The target was a STAS domain-containing protein from Candidatus Falkowbacteria.

Target sequence: MIKLSRKEIDMHSIPMEERGDIVILRLDGPLDPAHANALQHYLAILLTAGWKKVIIDMNEVSAILSYGCGTLTHLIKEAKQNGMQMKFFGFQPEPKAVLERNNIDKILPCYATEEEAIASFSS

Starting antibody Fv, numbered sequentially along each chain: VH: QVQLQESGPGLVKPSETLSLTCAVSGYSISNGRSLGWIRQPPGKGLEWIGSIHYSGVTNYNPSLKSRVTISVDTSKNQFSLKLSSVTAADTAVYYCAGTPRSNVNRSNWGQGTLVTVSS VL: QSVLTQPPSVSAAPGQKVTISCSGSSSSLGDKPVSWYQQLPGTAPKKLIYDSNKRLSGIPDRFSGSKSGTSATLGITGLQTGDEADYYCGTPNVKRGIVFGGGTKLEIK

A model of the two together, with the target as the first chain:
């Protein structure tokens, strides 16, 4: 786990939106170590506040590095262990290919659109 | 045995900065989840002020955000609250709270410290 | 005015049962997980219930939580004089962290 300084973390804030009992986190840019670390910390805050349903918006994520793959795997596992459902939507073609090459697509609940990801909690 | 303890001046003059520290024992905050500040005006309900992860990521109540700073010192296992430009409306009991990694659903609160804003 | 509405007070005799309601909107409560806190006189709040109906370890089973629609309920059976306290509900909010109800004073008579 890469630890960021206070100033670096403030520069890497992740927009969050509520949709009822669902939180949508909107990632922007490559899933490099700095962005991956910020994602981990925001999810820790959401877990402590009691959120149980989280969707990660990947539409603006241009690349996923090897560190990012490990981070996504860790986060879905930690969420399950704490009773949180974590789902993803909007992977660009190259990041999606990275997940497929690493067989991570099989353990990540992925959807094409925000609407589909939201609807998946109702079935 | 997790314990949290608030400390700081109990009296603050209007327009000055309220400054509190929370000392955490029983776990390392670098292994914890979230650390937070909550306040309660005398005879009134609870108001969440903000939270911080030990890495420095913060989330503040929008009604206070322009005046609030929460920071962490992992080497001392402490975190702090600063609330600038205080008025009498900021008179309250201030609580710190923390959630260790071992149980995300349990919050541990300090005993609280009364801060009075008065000339 | 609190976003989550609780009755200001309830009262009952020892041995009886009470319920404490927490009402909100579809956005402030709805399907959100609800927590419940007990604040004994002169002390910090203590969390009793998380995820709407789950007790933290060490909390007696005479405390229970439930939720229906935009309302949540804390149930307390076998009331003891030591249960006299203020009780708060809370829901998560991405901007405000935890939003608390206005609180309910439980009096044991």
């Amino acid at each position: 786990m890469i630890k960021l300084s206070r100033k670096e973390i403030d520069m890497h804030s992740i927009p969050m939106e509520e949709r009822g009992d669902i939180v949508i986190l909107r990632l922007d840019g490559p899933l490099d170590p700095a962005h991956a670390n910020a994602l981990q910390h925001y999810l820790a805050i959401l877990l402590t506040a009691g959120w149980k349903k989280v969707i990660i918006d990947m539409n603006e994520v241009s690349a996923i590095l090897s560190y990012g793959c490990g981070t996504l795997t860790h986060l879905i596992k930690e969420a399950k262990q704490n009773g949180m459902q974590m789902k993803f939507f909007g992977f660009q073609p190259e990041p999606k290919a990275v997940l497929e090459r690493n067989n991570i697509d099989k353990i990540l609940p992925c959807y094409a659109t925000e609407e589909e990801a939201i609807a998946s909690f109702s079935s | 045995q997790v314990q949290l303890q608030e400390s700081g001046p109990g009296l603050v003059k209007p327009s000055e900065t309220l400054s509190l520290t929370c000392a955490v024992s029983g776990y390392s905050i670098s292994n914890g989840r979230s650390l937070g500040w909550i306040r309660q005006p005398p005879g009134k309900g609870l108001e969440w002020i903000g939270s911080i992860h030990y890495s420095g990521v913060t989330n503040y109540n929008p009604s206070l955000k322009s005046r609030v700073t929460i920071s962490v010192d992992t080497s001392k296992n402490q975190f702090s609250l600063k609330l600038s430009s205080v008025t009498a409306a900021d008179t309250a009991v201030y609580y710190c709270a923390g959630t260790p990694r071992s149980n995300v659903n349990r919050s541990n609160w300090g005993q609280g410290t009364l801060v009075t804003v008065s000339s | 005015q609190s976003v989550l509405t609780q009755p200001p007070s309830v009262s009952a005799a020892p041995g009886q049962k009470v319920t404490i309601s927490c009402s909100g909107s579809s956005s402030s409560l709805g399907d959100k997980p609800v927590s419940w806190y007990q604040q004994l006189p002169g002390t910090a709040p203590k969390k009793l219930i998380y995820d709407s109906n789950k007790r933290l370890s060490g909390i007696p089973d005479r405390f229970s939580g439930s939720k229906s629609g935009t309302s949540a309920t804390l149930g307390i059976t076998g009331l003891q004089t030591g249960d006299e306290a203020d009780y708060y509900c809370g829901t998560p909010n991405v901007k405000r962290g935890i939003v608390f109800g206005g609180g309910t004073k439980l009096e044991i008579k």

Every structure and binding effect described here was predicted by computation, not measured.

## Step 1: Two loops

The swaps were VH p.Ser55Ile/VL p.Val94Gln. The serine rested against target His41, and the valine against target Met16, Glu18, Val23 and Trp51. As modeled, the pair appeared to impair binding severely. No reliable complex emerged, perhaps because polar glutamine suited the valine's largely hydrophobic site poorly, though either swap could have been responsible.

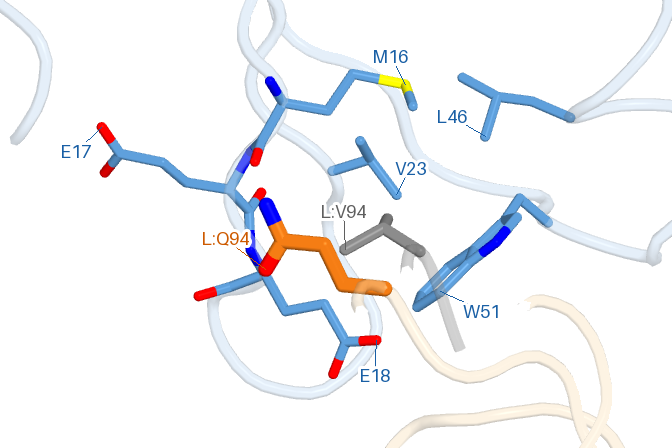
VL p.Val94Gln overlaid on the earlier pose near target Met16, Val23 and Trp51, with the old side chain gray, the new one orange and target residues blue. These views use one predicted model apiece and draw its polar contacts as dashes; a bond that most other predictions lack is treated as absent in the text.

## Step 2: The CDR3 loops

In VH p.Thr99Asp/VH p.Asn105Tyr/VL p.Asn93Gln, the old residues respectively grazed target Thr48, grazed target Lys52 and hydrogen-bonded to target Glu18. Predicted affinity was badly compromised. The variant could not be placed with confidence, leaving the cause unresolved.

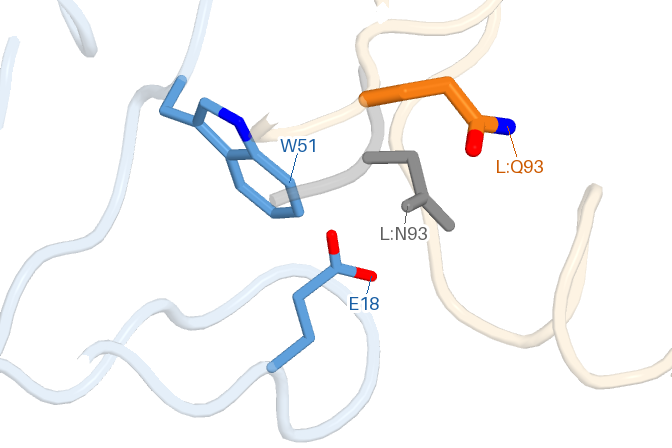
VL p.Asn93Gln beside target Glu18 and Trp51.

## Step 3: CDR-H2 and CDR-L3

Next came VH p.Ile52Val/VH p.Gly56Leu/VL p.Val94Asn. Only the VL valine had steady contacts, around target Met16, Val23 and Trp51. This set amounted to a major downgrade to predicted binding. No dependable pose formed, and a polar amide at VL 94 was again a suspect, though not an isolated one.

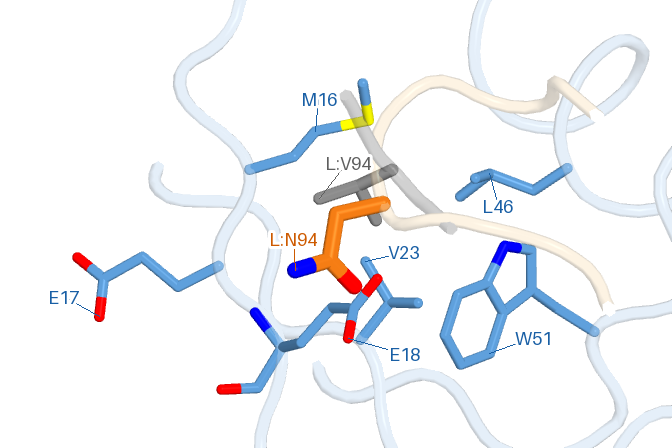
VL p.Val94Asn overlaid on the earlier pose near target Met16, Val23 and Trp51.

## Step 4: A CDR-L3 proline

VL p.Pro92Leu replaced a ring lying against target Ala49 and Trp51. Against the incumbent, still the starting design, the variant lost on predicted affinity. Leucine additionally reached target Ile45 and Leu46, but VL Val94 lost target Trp51 and VL Asp51 lost target Lys52. Extra bulk may have unsettled the neighboring contacts.

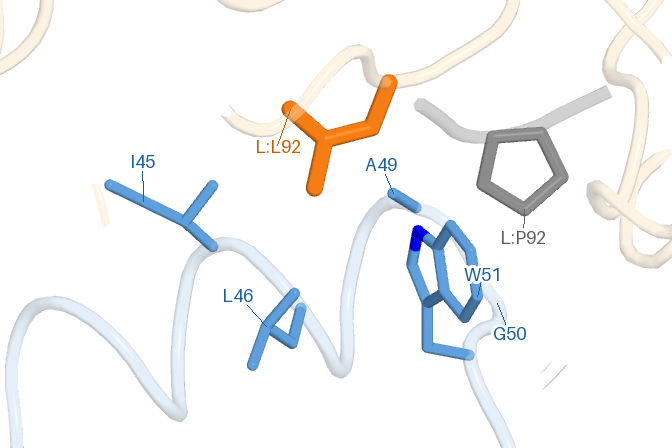
VL p.Pro92Leu among target Ile45, Leu46, Ala49 and Trp51.

## Step 5: A CDR-L2 aspartate

VL p.Asp51Tyr changed a residue that leaned on target Lys52. With it, the modeled complex seemed more tightly bound, and the variant became the incumbent. In a shifted pose, tyrosine lay against target Gly50, Trp51, Lys52 and Gly83 and hydrogen-bonded to the Trp51 backbone. Its longer reach probably engaged a loop that aspartate had used poorly.

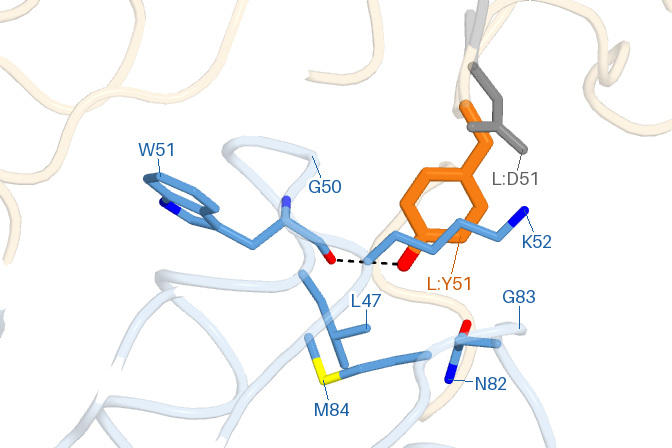
VL p.Asp51Tyr near target Gly50, Trp51, Lys52 and Gly83.

## Step 6: Two VH positions

In VH p.Gly56Asn/VH p.Thr99Ser, the glycine had no steady partner and the threonine only brushed target Thr48. Swapping in the pair left a stronger predicted binder, which was carried forward. Neither new residue touched the target consistently, so contacts did not explain the gain.

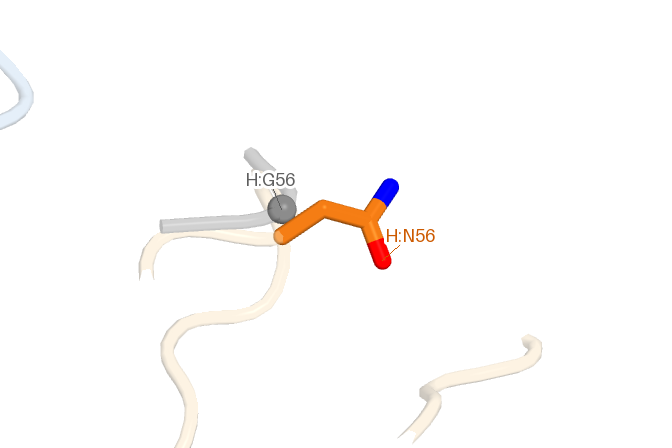
VH p.Gly56Asn, with no target residue close enough to draw.

## Step 7: A CDR-L3 isoleucine

VL p.Ile98Asn altered a side chain resting on target Ala49. In the model, it appeared to impair binding sharply. No credible complex remained, suggesting that a nonpolar group was needed to cover the alanine or support the loop.

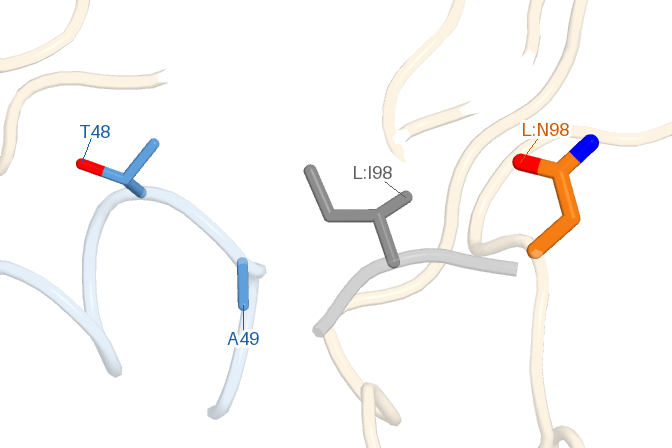
VL p.Ile98Asn overlaid on the earlier pose near target Thr48 and Ala49.

## Step 8: Valine at VL 92

VL p.Pro92Val replaced the proline, which now contacted target Ala49, Gly50 and Trp51. Predicted affinity was heavily compromised. The pose became uncertain although valine is similar in size, so proline's constraint on the backbone may have mattered.

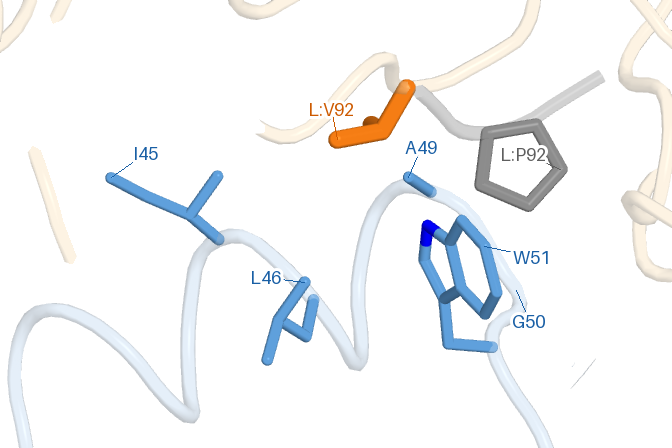
VL p.Pro92Val near target Ala49, Gly50 and Trp51.

## Step 9: Leucine at VL 92

VL p.Pro92Leu returned on the current incumbent, where proline still met target Ala49, Gly50 and Trp51. It was a steep downgrade to predicted binding. Unlike in step 4, no reliable pose survived. Hydrophobicity alone apparently could not replace the rigid ring.

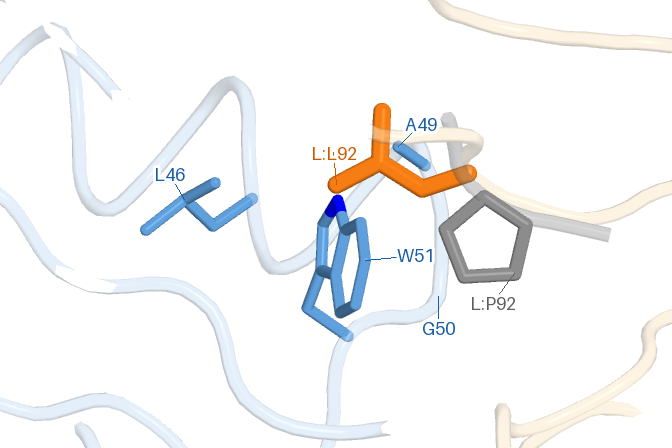
VL p.Pro92Leu overlaid on the earlier pose near target Leu46, Ala49 and Trp51.

## Step 10: The CDR1 loops

In VH p.Ser34Glu/VL p.Pro33Arg, the serine skimmed target Ala44 and Thr48, and the proline skimmed target Gly50 and Lys52. The variant lost heavily to the incumbent on predicted affinity. Its placement was unresolved. Either large charged residue might have crowded the interface, and arginine might also have repelled target Lys52.

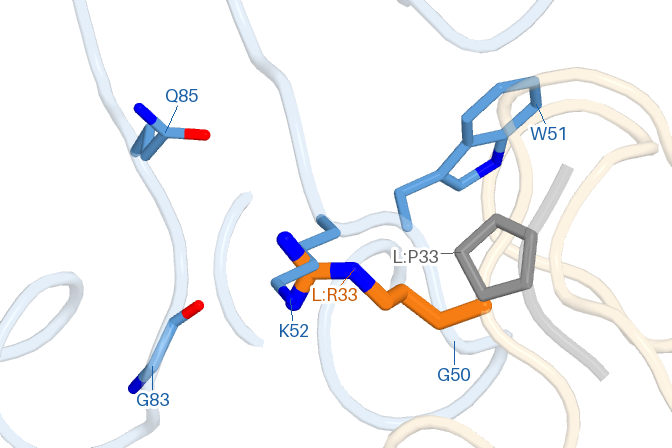
VL p.Pro33Arg overlaid on the earlier pose near target Gly50 and Lys52.

## Step 11: A CDR-L1 proline

VL p.Pro33Leu changed that proline, in light contact with target Gly50 and Lys52, on its own. The modeled complex seemed much more loosely bound. Leucine settled against target Lys52, which did not explain the loss; proline may have been shaping its own loop.

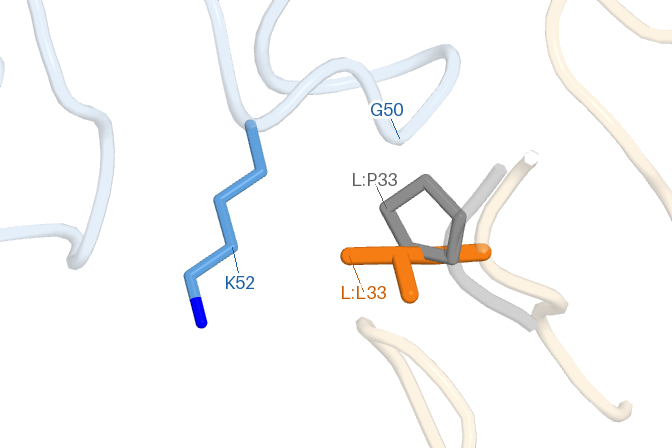
VL p.Pro33Leu beside target Gly50 and Lys52.

## Step 12: Three charge changes

The swaps were VH p.Arg33Gln/VH p.Asn105Asp/VL p.Tyr51Glu. The arginine touched target Ala44 and formed a salt bridge with target Glu78, the asparagine hydrogen-bonded to the target Asn82 backbone, and the tyrosine covered the target loop around Trp51. Together the swaps left a stronger predicted binder, the new incumbent.

The pose shifted, and both VH Asp105 and VL Glu51 formed salt bridges with target Lys52. VH Gln33 only grazed target Ala44, Thr48 and Asn82, while VH Ser34 and VH His53 gained hydrogen bonds to target Thr48 and His41, respectively. Charge pairing plausibly helped, but no swap could be credited alone.

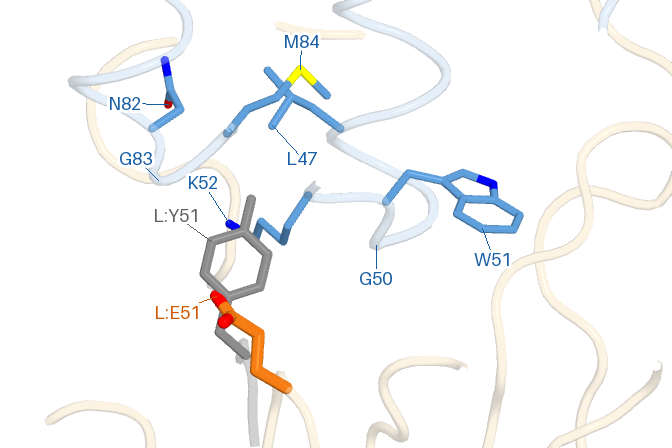
VL p.Tyr51Glu near target Gly50, Trp51 and Lys52.

## Step 13: Three loops

In VH p.Thr58Phe/VH p.Asp105Trp/VL p.Pro33Ser, the threonine hydrogen-bonded to target Glu8 and paired backbones with target Ile9 and Met11. The aspartate bridged to target Lys52, and the proline brushed target Asp21 and Gly50. As modeled, the set appeared to impair binding greatly.

In a different pose, VH Phe58 had no steady partner, VH Trp105 met target Leu47, and VL Ser33 made a backbone hydrogen bond with target Gly50. These contacts probably could not offset the lost backbone pairing and salt bridge.

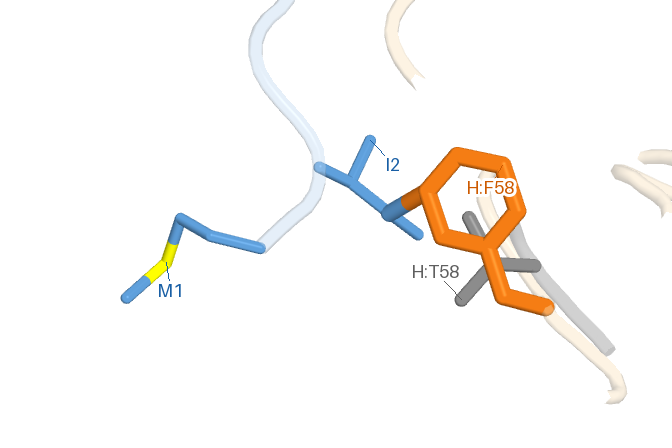
VH p.Thr58Phe near target Met1 and Ile2, with the old binder overlaid on the new pose.

## Step 14: Two serines

In VH p.Ser34His/VL p.Ser27Asp, the VH serine touched target Ile45 and hydrogen-bonded to target Thr48, while the VL serine grazed target Glu18. Predicted affinity was severely compromised. Histidine touched target Thr48 without the hydrogen bond, and VH His53 lost target Ile45. Crowding at VH 34 was plausible, as was repulsion from VL Asp27, which still skimmed target Glu18.

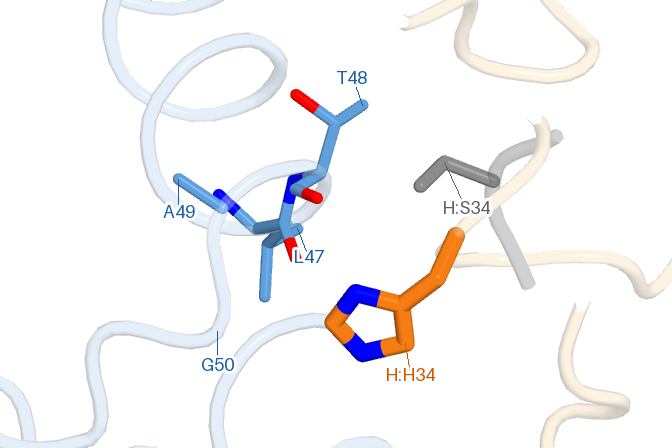
VH p.Ser34His near target Leu47, Thr48 and Ala49, with the old binder overlaid on the new pose.

## Step 15: Three neutral residues

In VH p.Ser55Asp/VL p.Asn93Lys/VL p.Gly97Asp, the serine rested on target His41, the asparagine brushed target Glu18 and Trp51, and the glycine brushed target Ala49. The combination was a large downgrade to predicted binding. No trustworthy complex formed, possibly because partly burying new charges was costly.

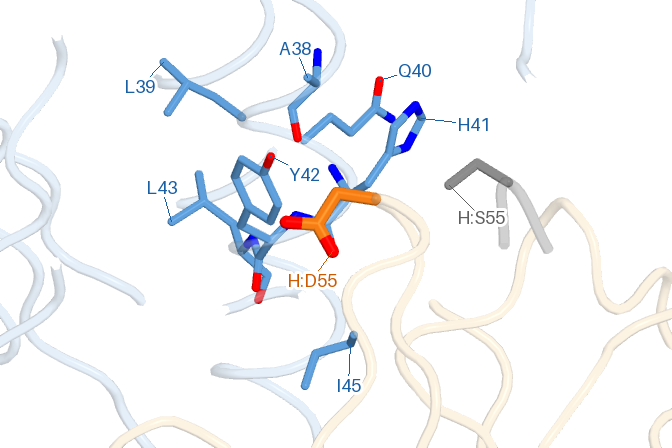
VH p.Ser55Asp overlaid on the earlier pose near target His41, Tyr42 and Ile45.

## Step 16: Along CDR-H2

In VH p.His53Phe/VH p.Thr58Tyr/VH p.Tyr60Phe, the histidine hydrogen-bonded to target His41 and touched target Ile45. The threonine and tyrosine both hydrogen-bonded to target Glu8, and the threonine also paired backbones with the target. Against the incumbent, the variant lost badly on predicted affinity.

The pose shifted: VH Phe53 lay against target Ala44 and Ile45, VH Tyr58 bonded to the target Arg6 backbone, and VH Phe60 had no steady contact. VH Asn56 also lost hydrogen bonds it had by now formed with target Arg6 and Ile9. Dismantling this polar network was the likely cost.

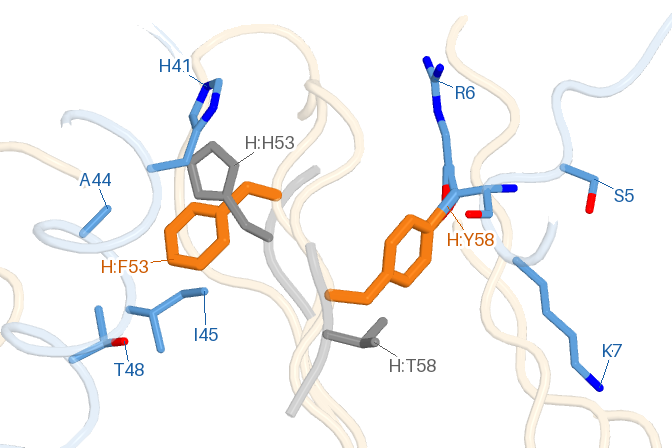
VH p.Thr58Tyr/VH p.His53Phe near target Arg6, His41, Ala44 and Ile45.

## Step 17: A CDR-H1 glutamine

VH p.Gln33Ala shortened a residue that grazed target Ala44, Thr48 and Asn82. The modeled complex seemed more loosely bound. Alanine made no steady contact, the pose shifted, and VH Ser34 and VH His53 lost their hydrogen bonds to the target. Glutamine may have helped position these neighbors.

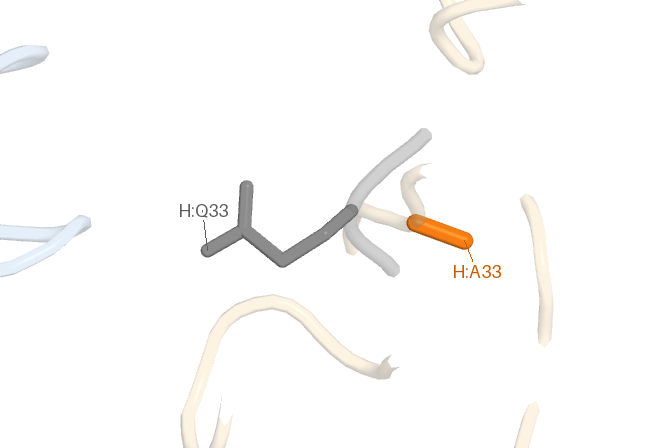
VH p.Gln33Ala, with the old binder overlaid on the new pose and no target residue close enough to draw.

## What the predictions favored

The best design came from step 12 and was predicted to bind far better than the start, with a confidently modeled interface. Its net changes were VH p.Arg33Gln/VH p.Gly56Asn/VH p.Thr99Ser/VH p.Asn105Asp/VL p.Asp51Glu.

Final sequence: VH: QVQLQESGPGLVKPSETLSLTCAVSGYSISNGQSLGWIRQPPGKGLEWIGSIHYSNVTNYNPSLKSRVTISVDTSKNQFSLKLSSVTAADTAVYYCAGSPRSNVDRSNWGQGTLVTVSS VL: QSVLTQPPSVSAAPGQKVTISCSGSSSSLGDKPVSWYQQLPGTAPKKLIYESNKRLSGIPDRFSGSKSGTSATLGITGLQTGDEADYYCGTPNVKRGIVFGGGTKLEIK

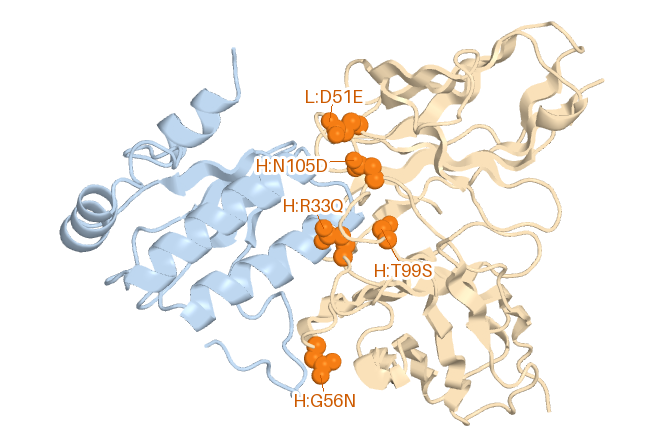
The final complex, with the target pale blue, the binder pale orange and side chains differing from the start as orange spheres.

The predictions favored a compact, nonpolar CDR-L3 surface: VL Val94 against target Met16, Val23 and Trp51, with VL Pro92 and VL Ile98 over target Ala49. They also favored hydrogen-bonding groups in VH. Ser34 and His53 of that chain engaged target Thr48 and His41, while VH Asn56, Thr58, Asn59 and Tyr60 followed the target from Arg6 to His12, with VH Val57 against target Ile9, Met11, Tyr42 and Ile45.

Complementary charges completed the interface. VL Glu51 and VH Asp105 met target Lys52, while VL Lys32, VH Lys65 and VH Arg101 met target Glu18, Asp10 and Glu78, respectively.

Single swaps argued against replacing VL Pro33 or VL Pro92, making VL 98 polar, or trimming VH 33 to alanine. Combined swaps argued, less conclusively, against polar amides at VL 94, larger residues at VH 34 or VH 55, and aromatic rings at VH 58.